The target was a type III secretion system chaperone from Thalassomonas.

Target sequence: MMLTSSLNDLLATLCQRQGWQPITADERGYFKLRLDNIALTLFTQGDLLLMDSPVLELSKDVQQRWYQQNKVLQLMSVNPDLAQFSTYYCEQQEQLCLYNTLPSELLDIRDFEASLASFVDGIEWINNQLLN

Starting nanobody, numbered sequentially: QVQLQESGGGLVQAGGSLRLSCAASGSISSFKSMGWYRQAPGKQRELVAVIARSLTYYADSVKGRFTISRDNAKNTVYLQMDSLRPEDTAVYYCNAYRGALSGGDYWGQGTQVTVSS

The two are predicted to dock like this:
């Protein structure tokens, strides 16, 4: 089995362990799952595994959008648990998204589950801070 | 530094129950996953249960009898052990895992569980 197919195997194991229906890729190669009410998109690019989730729908007002983006960046700078994550702006959906890249060797199921938990923790923490 | 302290072990008759607790120094929410392992004399340490947020896993030998849970407010992870059998006799170790690149595993000192027939 090639390294680039490990996400499919990890998800199959995860679903088996949780008693979930199998998760399969859509036509674009994206896997969708929900952990604790947080929607996640998972996919591969080469031998990288990526996790992606929206954190903030951005305002159409330019000044408010700048404030929103800076607020999220400030939050990420003060929480070391978020240091491995990145943000990007999806202009088409007008959303600021958080993503994590796992560029090293393929993860075993323990590392995969821990990475999912860490990512959801980060998203929930950011969301919680944005309410205040 | 993170320290893990197990409690709740002891001697119990077959068919009985015990609840193991693992209190962590520092925030339990900073760990990606927490779990319980056990080691019987002359055997290798084996996974019993693991929890990462709502994701759980149990070894086949304990599935349906043991329940892992986590209380972040009390900084504690629990293992409820029901319908105990003599083959459950072992030292039970609490484990906290941050990921291979983030410090790896942290282990408690273990608590003895002995199930008499």
């Amino acid at each position: 089995m090639m390294l680039t197919s490990s996400l499919n195997d990890l998800l199959a194991t995860l679903c088996q362990r949780q008693g979930w229906q199998p998760i399969t890729a859509d036509e674009r190669g994206y896997f969708k799952l929900r952990l604790d009410n947080i929607a996640l998109t998972l996919f591969t690019q080469g031998d990288l595994l990526l996790m992606d989730s929206p954190v903030l729908e951005l305002s159409k007002d330019v000044q408010q959008r700048w404030y929103q983006q800076n607020k999220v960046l400030q939050l990420m700078s003060v929480n070391p648990d978020l240091a491995q994550f990145s943000t990007y702006y999806c202009e088409q959906q007008e959303q600021l998204c958080l993503y994590n890249t796992l560029p090293s060797e393929l993860l075993d199921i323990r590392d995969f589950e821990a990475s999912l938990a860490s990512f959801v923790d980060g998203i929930e923490w950011i969301n919680n801070q944005l309410l205040n | 530094q993170v320290q893990l302290q197990e409690s709740g072990g002891g001697l119990v008759q077959a068919g009985g129950s015990l609840r193991l607790s693992c209190a962590a120094s520092g925030s339990i929410s900073s760990f990606k996953s927490m779990g319980w392992y056990r080691q019987a004399p002359g055997k290798q340490r084996e996974l019993v249960a693991v929890i990462a947020r709502s994701l759980t896993y149990y070894a086949d030998s304990v599935k349906g009898r043991f329940t892992i849970s986590r209380d972040n407010a009390k900084n504690t992870v629990y293992l409820q052990m029901d319908s105990l059998r003599p083959e459950d006799t072992a030292v039970y170790y609490c484990n906290a895992y941050r990921g291979a690149l983030s410090g790896g595993d942290y282990w408690g000192q273990g608590t003895q569980v002995t199930v008499s027939s």

All structures and binding outcomes below were predicted from models of the complex, and none was measured.

## Trial 1: V50S

The binder's Val50, in CDR2, only grazed target Arg17. With serine there, the design ranked better and became the reference. Ser50 made no steady target contact, so the contacts did not explain the gain.

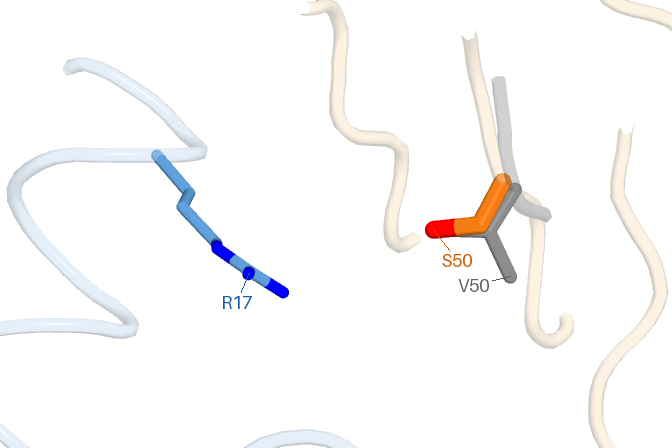
V50S near target Arg17, with the old side chain gray, the new one orange and the target residue blue. Only one of the repeated predictions is pictured each time, with dashes for its possible hydrogen bonds; only those that persist from model to model count as bonds in the text.

## Trial 2: Y57I

Tyr57 of CDR2 rested against target Arg17. Replacing it with isoleucine sharply decreased predicted affinity. Ile57 touched target Arg17 and Glu113, and binder Asn95 gained a hydrogen bond to target Arg110, but binder Lys32 lost its salt bridge to target Asp121. Losing that bridge, or a flat ring suited to arginine, may have outweighed the gains.

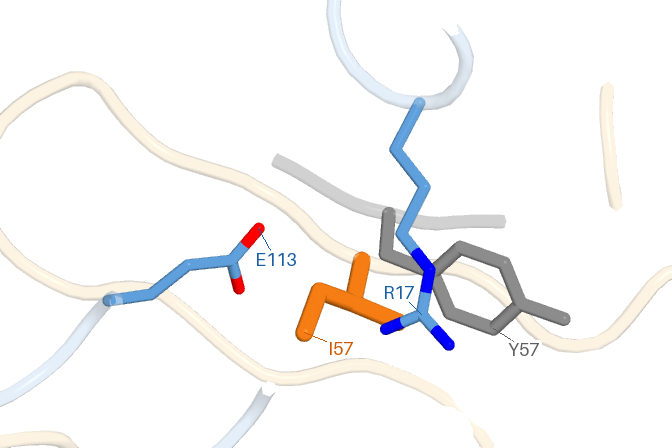
Y57I with target Arg17 and Glu113.

## Trial 3: R53S

Arg53 of CDR2 formed salt bridges with target Asp36, Asp121 and Glu124 and lay against Ala117 and Val120. The serine variant ranked far lower. Ser53 made only a hydrogen bond to target Asp121, and the pose shifted. Binder Lys32 left target Ser118 and Asp121 for Asp111, while binder Leu55 lost target Leu14. A short, neutral side chain probably could not anchor this acidic cluster.

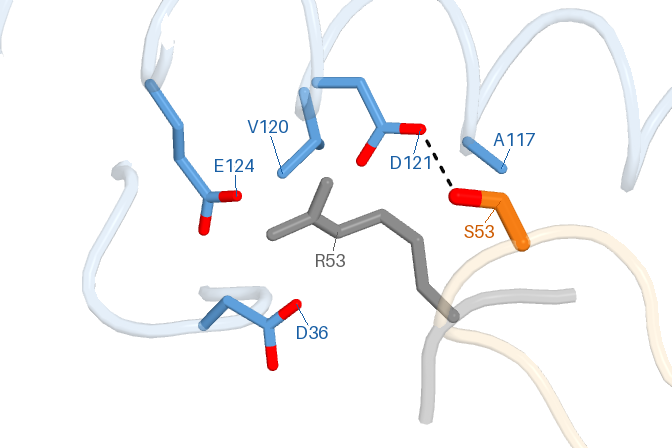
R53S with target Asp36, Ala117, Val120, Asp121 and Glu124.

## Trial 4: L55S

Leu55 of CDR2 nestled among target Leu14, Gln18, Trp20, Leu35 and Glu113. With serine, the design was far less likely to bind, by the model. It could not be placed reliably, plausibly because a small polar residue left this largely hydrophobic pocket unfilled.

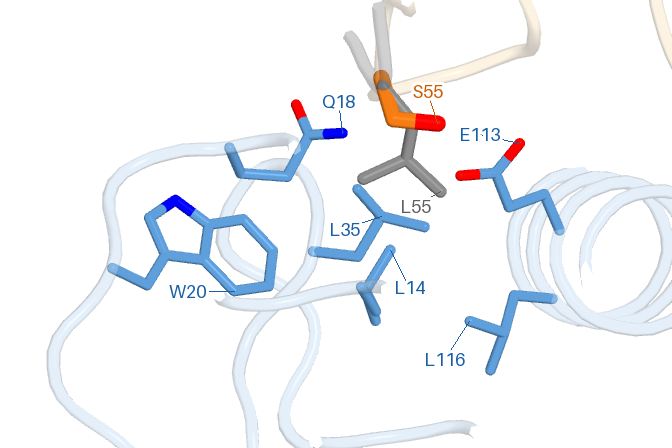
L55S overlaid on the reference pose, near target Leu14, Trp20 and Leu35.

## Trial 5: L55V

Valine, also hydrophobic, replaced binder Leu55 in the same pocket. This substitution was predicted to destabilize the complex greatly, and no dependable pose emerged. Hydrophobicity alone seemed insufficient, as valine is shorter and branches closer to the backbone.

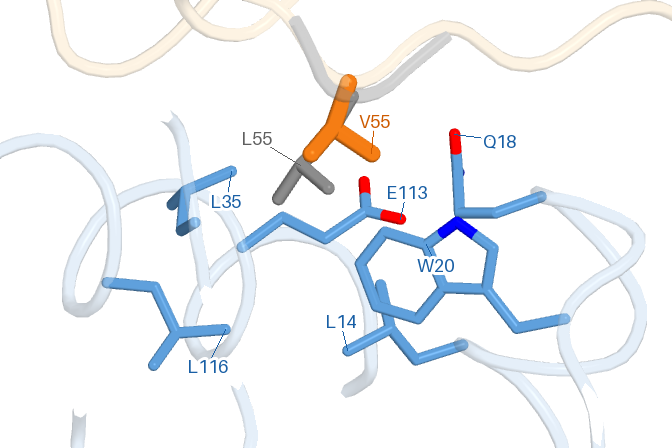
L55V overlaid on the reference pose, near target Leu14, Trp20 and Leu35.

## Trial 6: R53N

Asparagine replaced binder Arg53, which bridged the target's acidic cluster. Predicted affinity decreased steeply. In a shifted pose, Asn53 hydrogen-bonded to target Ser118. Binder Lys32 again moved to target Asp111, and binder Ser54 switched from target Asp36 to Asp121. Like serine, an amide apparently could not replace arginine's charge and reach.

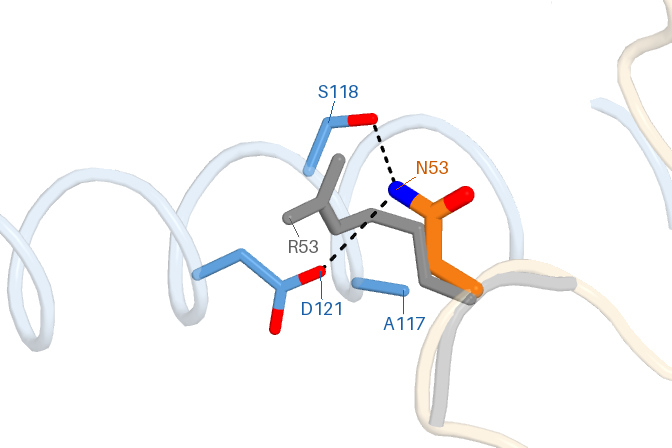
R53N with target Ala117, Ser118 and Asp121, the old binder overlaid on the new pose.

## Trial 7: L55Y

Tyrosine put an aromatic ring where binder Leu55 had met target Trp20 and its neighbors. The variant ranked far worse, and its placement was uncertain. The pocket may be unable to accommodate a bulky ring with a polar tip.

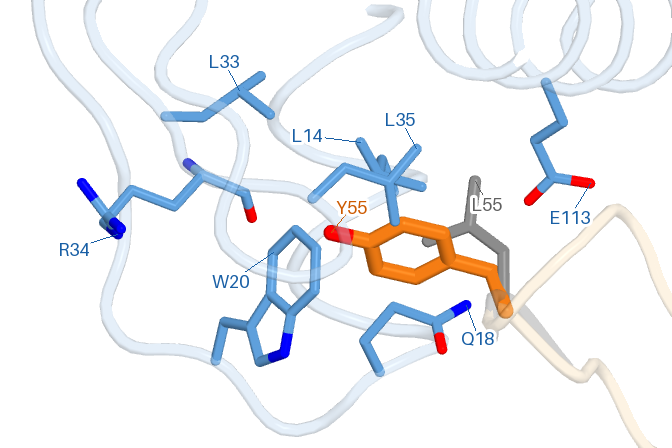
L55Y overlaid on the reference pose, near target Trp20, Leu33, Arg34 and Leu35.

## Trial 8: A100K

Ala100 of CDR3 made only marginal contact with target Asp111. Lysine increased predicted affinity and joined V50S in the reference. Lys100 lay against target Asp111, forming a salt bridge and a backbone hydrogen bond with it, and also hydrogen-bonded to the backbone of target Leu106. Its length and charge probably engaged polar groups beyond alanine's reach.

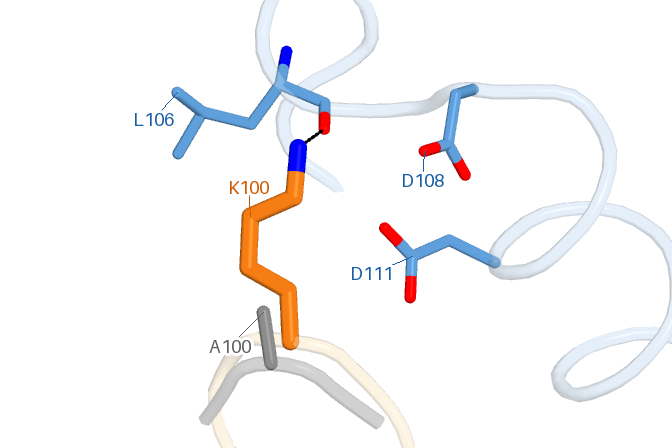
A100K with target Leu106, Asp108 and Asp111.

## Trial 9: S29L

Ser29 of CDR1 had no persistent contact with the target. The leucine variant ranked about level with the reference and was not kept. Leu29 touched target Pro80, and binder Ser30 gained hydrogen bonds to target Asp81, but these added contacts brought no evident benefit.

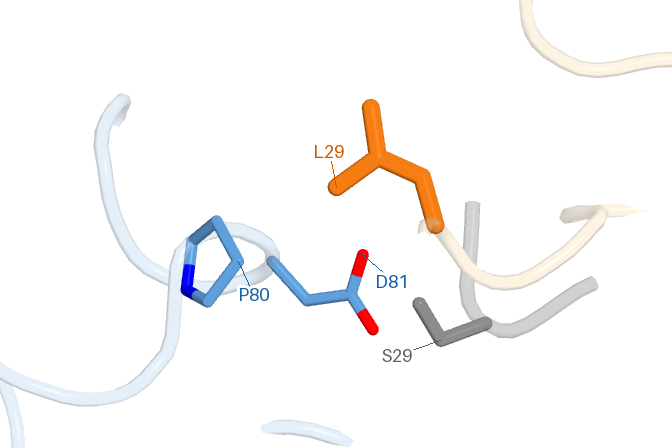
S29L with target Pro80 and Asp81, the old binder overlaid on the new pose.

## Trial 10: Y97F

Tyr97 of CDR3 leaned on target Arg110 and Asp111 and hydrogen-bonded to the latter. Removing its hydroxyl left predicted affinity essentially unchanged, and tyrosine stayed. Phe97 touched both residues and target Ala114, suggesting that the hydrogen bond was dispensable or offset by packing.

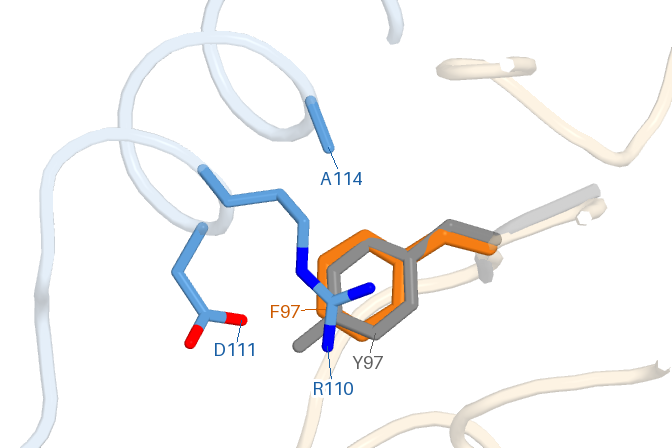
Y97F with target Arg110, Asp111 and Ala114.

## Trial 11: L55D

Aspartate, similar in shape but charged, replaced binder Leu55 beside target Leu14, Trp20 and Leu35. By the model, binding became far less likely, with no well-defined pose. Burying a carboxylate among nonpolar groups and near target Glu113 was probably costly.

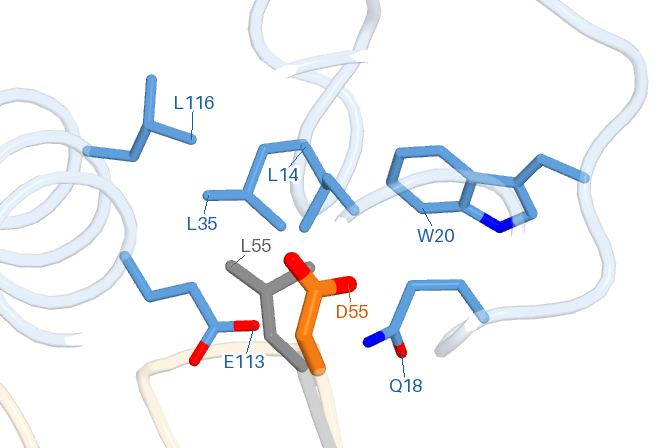
L55D overlaid on the reference pose, near target Trp20, Leu35 and Glu113.

## Trial 12: S54G

Ser54 of CDR2 hydrogen-bonded to target Asp36. The glycine variant ranked lower. Gly54 lacked that bond and merely brushed target Gln18. The missing hydroxyl was a likely cause, although added loop flexibility may have contributed.

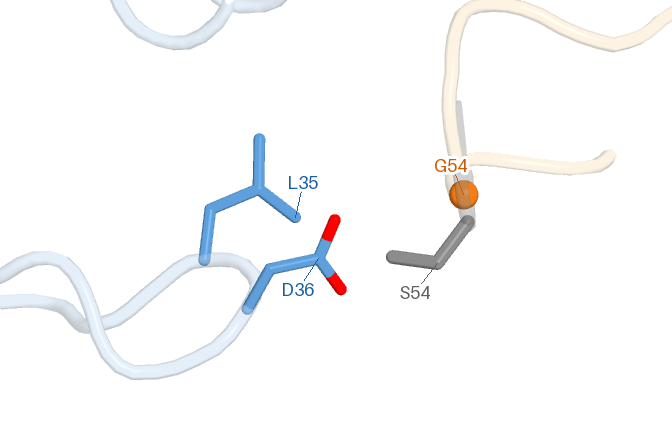
S54G with target Leu35 and Asp36.

## Trial 13: L55V

Valine again replaced the pocket-filling binder Leu55, now in a reference carrying Lys100. Predicted affinity decreased greatly, and the pose was again unresolved. The added CDR3 contacts apparently could not compensate for a poorly filled pocket.

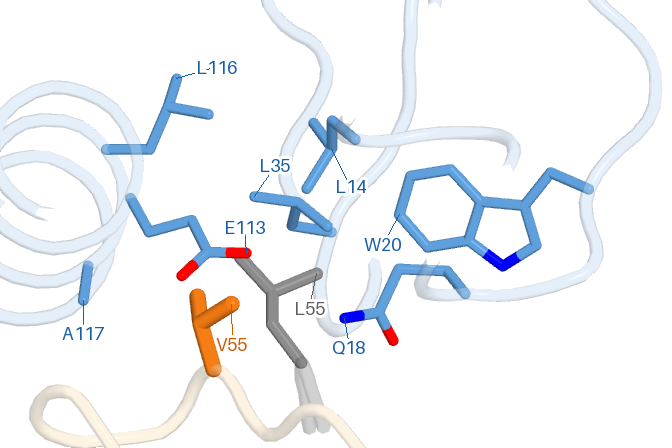
L55V with target Leu14, Gln18, Trp20, Leu35 and Glu113.

## Trial 14: Y97R

Arginine replaced binder Tyr97, which contacted target Arg110 and Asp111. The substitution was predicted to stabilize the complex and was carried forward. Arg97 formed salt bridges with target Asp108 and Asp111 while lying against Arg110 despite their like charges. Binder Ser33 gained hydrogen bonds to target Arg110 and contact with Ala114. Meanwhile, binder Lys100 and Asp105 lost their salt bridges to target Asp111 and Arg110, respectively. The rearranged network presumably outweighed these losses and the repulsion.

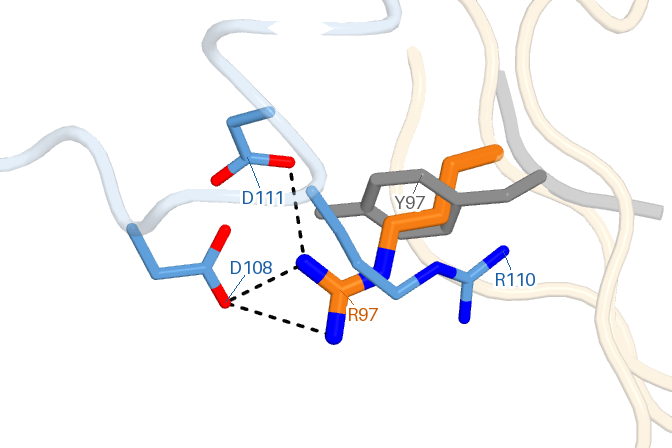
Y97R with target Asp108, Arg110 and Asp111.

## Trial 15: R53S

Serine was retried in the updated reference, where binder Arg53 still paired with target Asp36, Asp121 and Glu124. The design ranked far worse. Ser53 hydrogen-bonded to target Asp36 and touched Ala117, but the salt bridges were gone. Extra positive charge in CDR3 seemed no substitute for charge at this site.

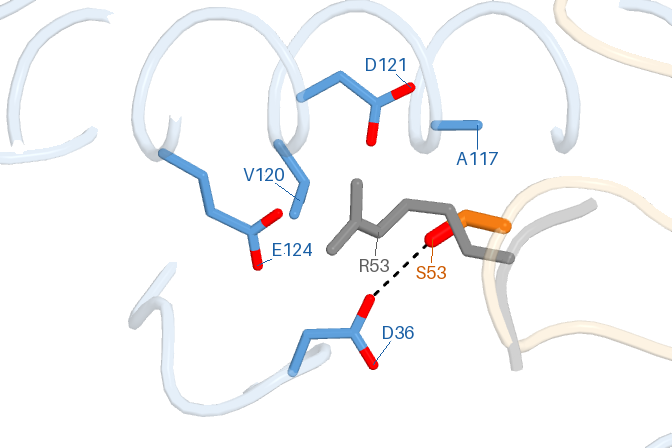
R53S with target Asp36, Ala117, Val120, Asp121 and Glu124.

## Trial 16: M34H

Met34 of CDR1 scarcely reached target Arg110. With histidine, the design was about as likely to bind, by the model, and the reference stood. His34 made equally faint contact, consistent with a minor interface role.

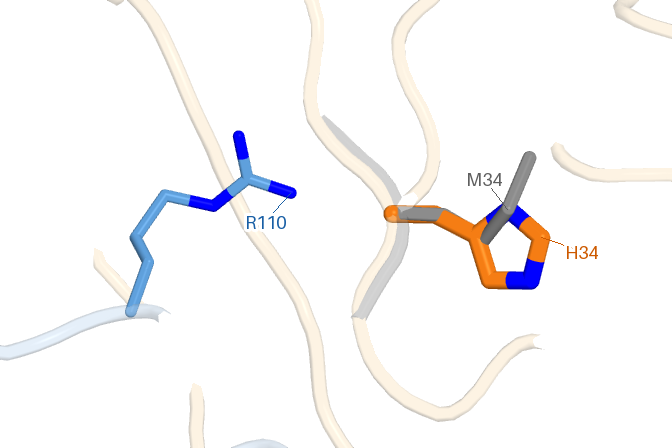
M34H with target Arg110.

## Trial 17: G99N

Gly99 of CDR3 skimmed target Gln84, Ala114, Ser115 and Ser118. The asparagine variant ranked about the same and was not adopted. Asn99 lightly touched all but Ser115, and binder Ser33 lost contact with target Ala114. The added amide apparently found no firm partner.

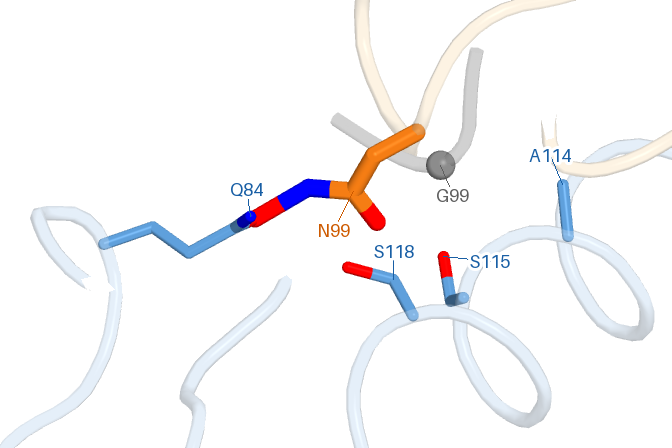
G99N with target Gln84, Ala114, Ser115 and Ser118.

## Final design and target preferences

The best design, V50S+A100K+Y97R, ranked far higher than the start, and its interface was predicted with confidence.

Final sequence: QVQLQESGGGLVQAGGSLRLSCAASGSISSFKSMGWYRQAPGKQRELVASIARSLTYYADSVKGRFTISRDNAKNTVYLQMDSLRPEDTAVYYCNARRGKLSGGDYWGQGTQVTVSS

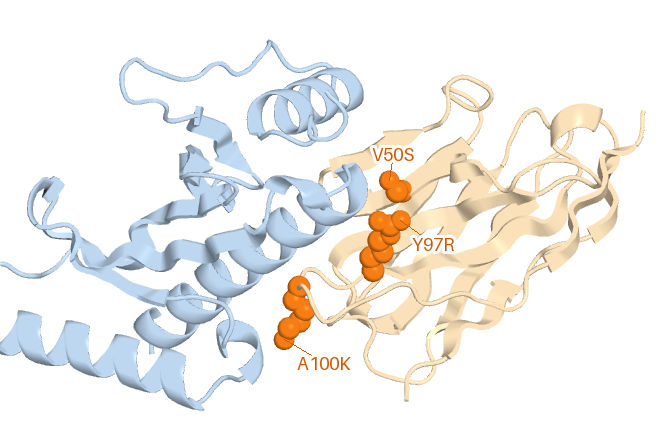
The final complex, with the target pale blue, the binder pale orange and the substituted side chains as orange spheres.

The predictions favored preserving the CDR2 anchors. Binder Arg53 supplied a long, positive side chain to target Asp36, Asp121 and Glu124, while binder Leu55 fitted the pocket around target Leu14, Trp20 and Leu35. Beside them, serine was preferred at binder position 54 for target Asp36, and tyrosine at 57 for target Arg17. Binder Lys32 also paired with target Asp121, although it was never varied.

In CDR3, the predictions favored arginine at 97, facing target Asp108 and Asp111, and lysine at 100, although the lysine's benefit was seen before Arg97 arrived and its own salt bridge was lost. Serine was preferred to valine at binder position 50 and touched target Arg110 in the final model.

The predictions argued against shorter, neutral residues at binder position 53, against smaller, aromatic or acidic residues at 55, and against glycine at 54 or isoleucine at 57. The substitutions tried at 29, 34 and 99 made little difference.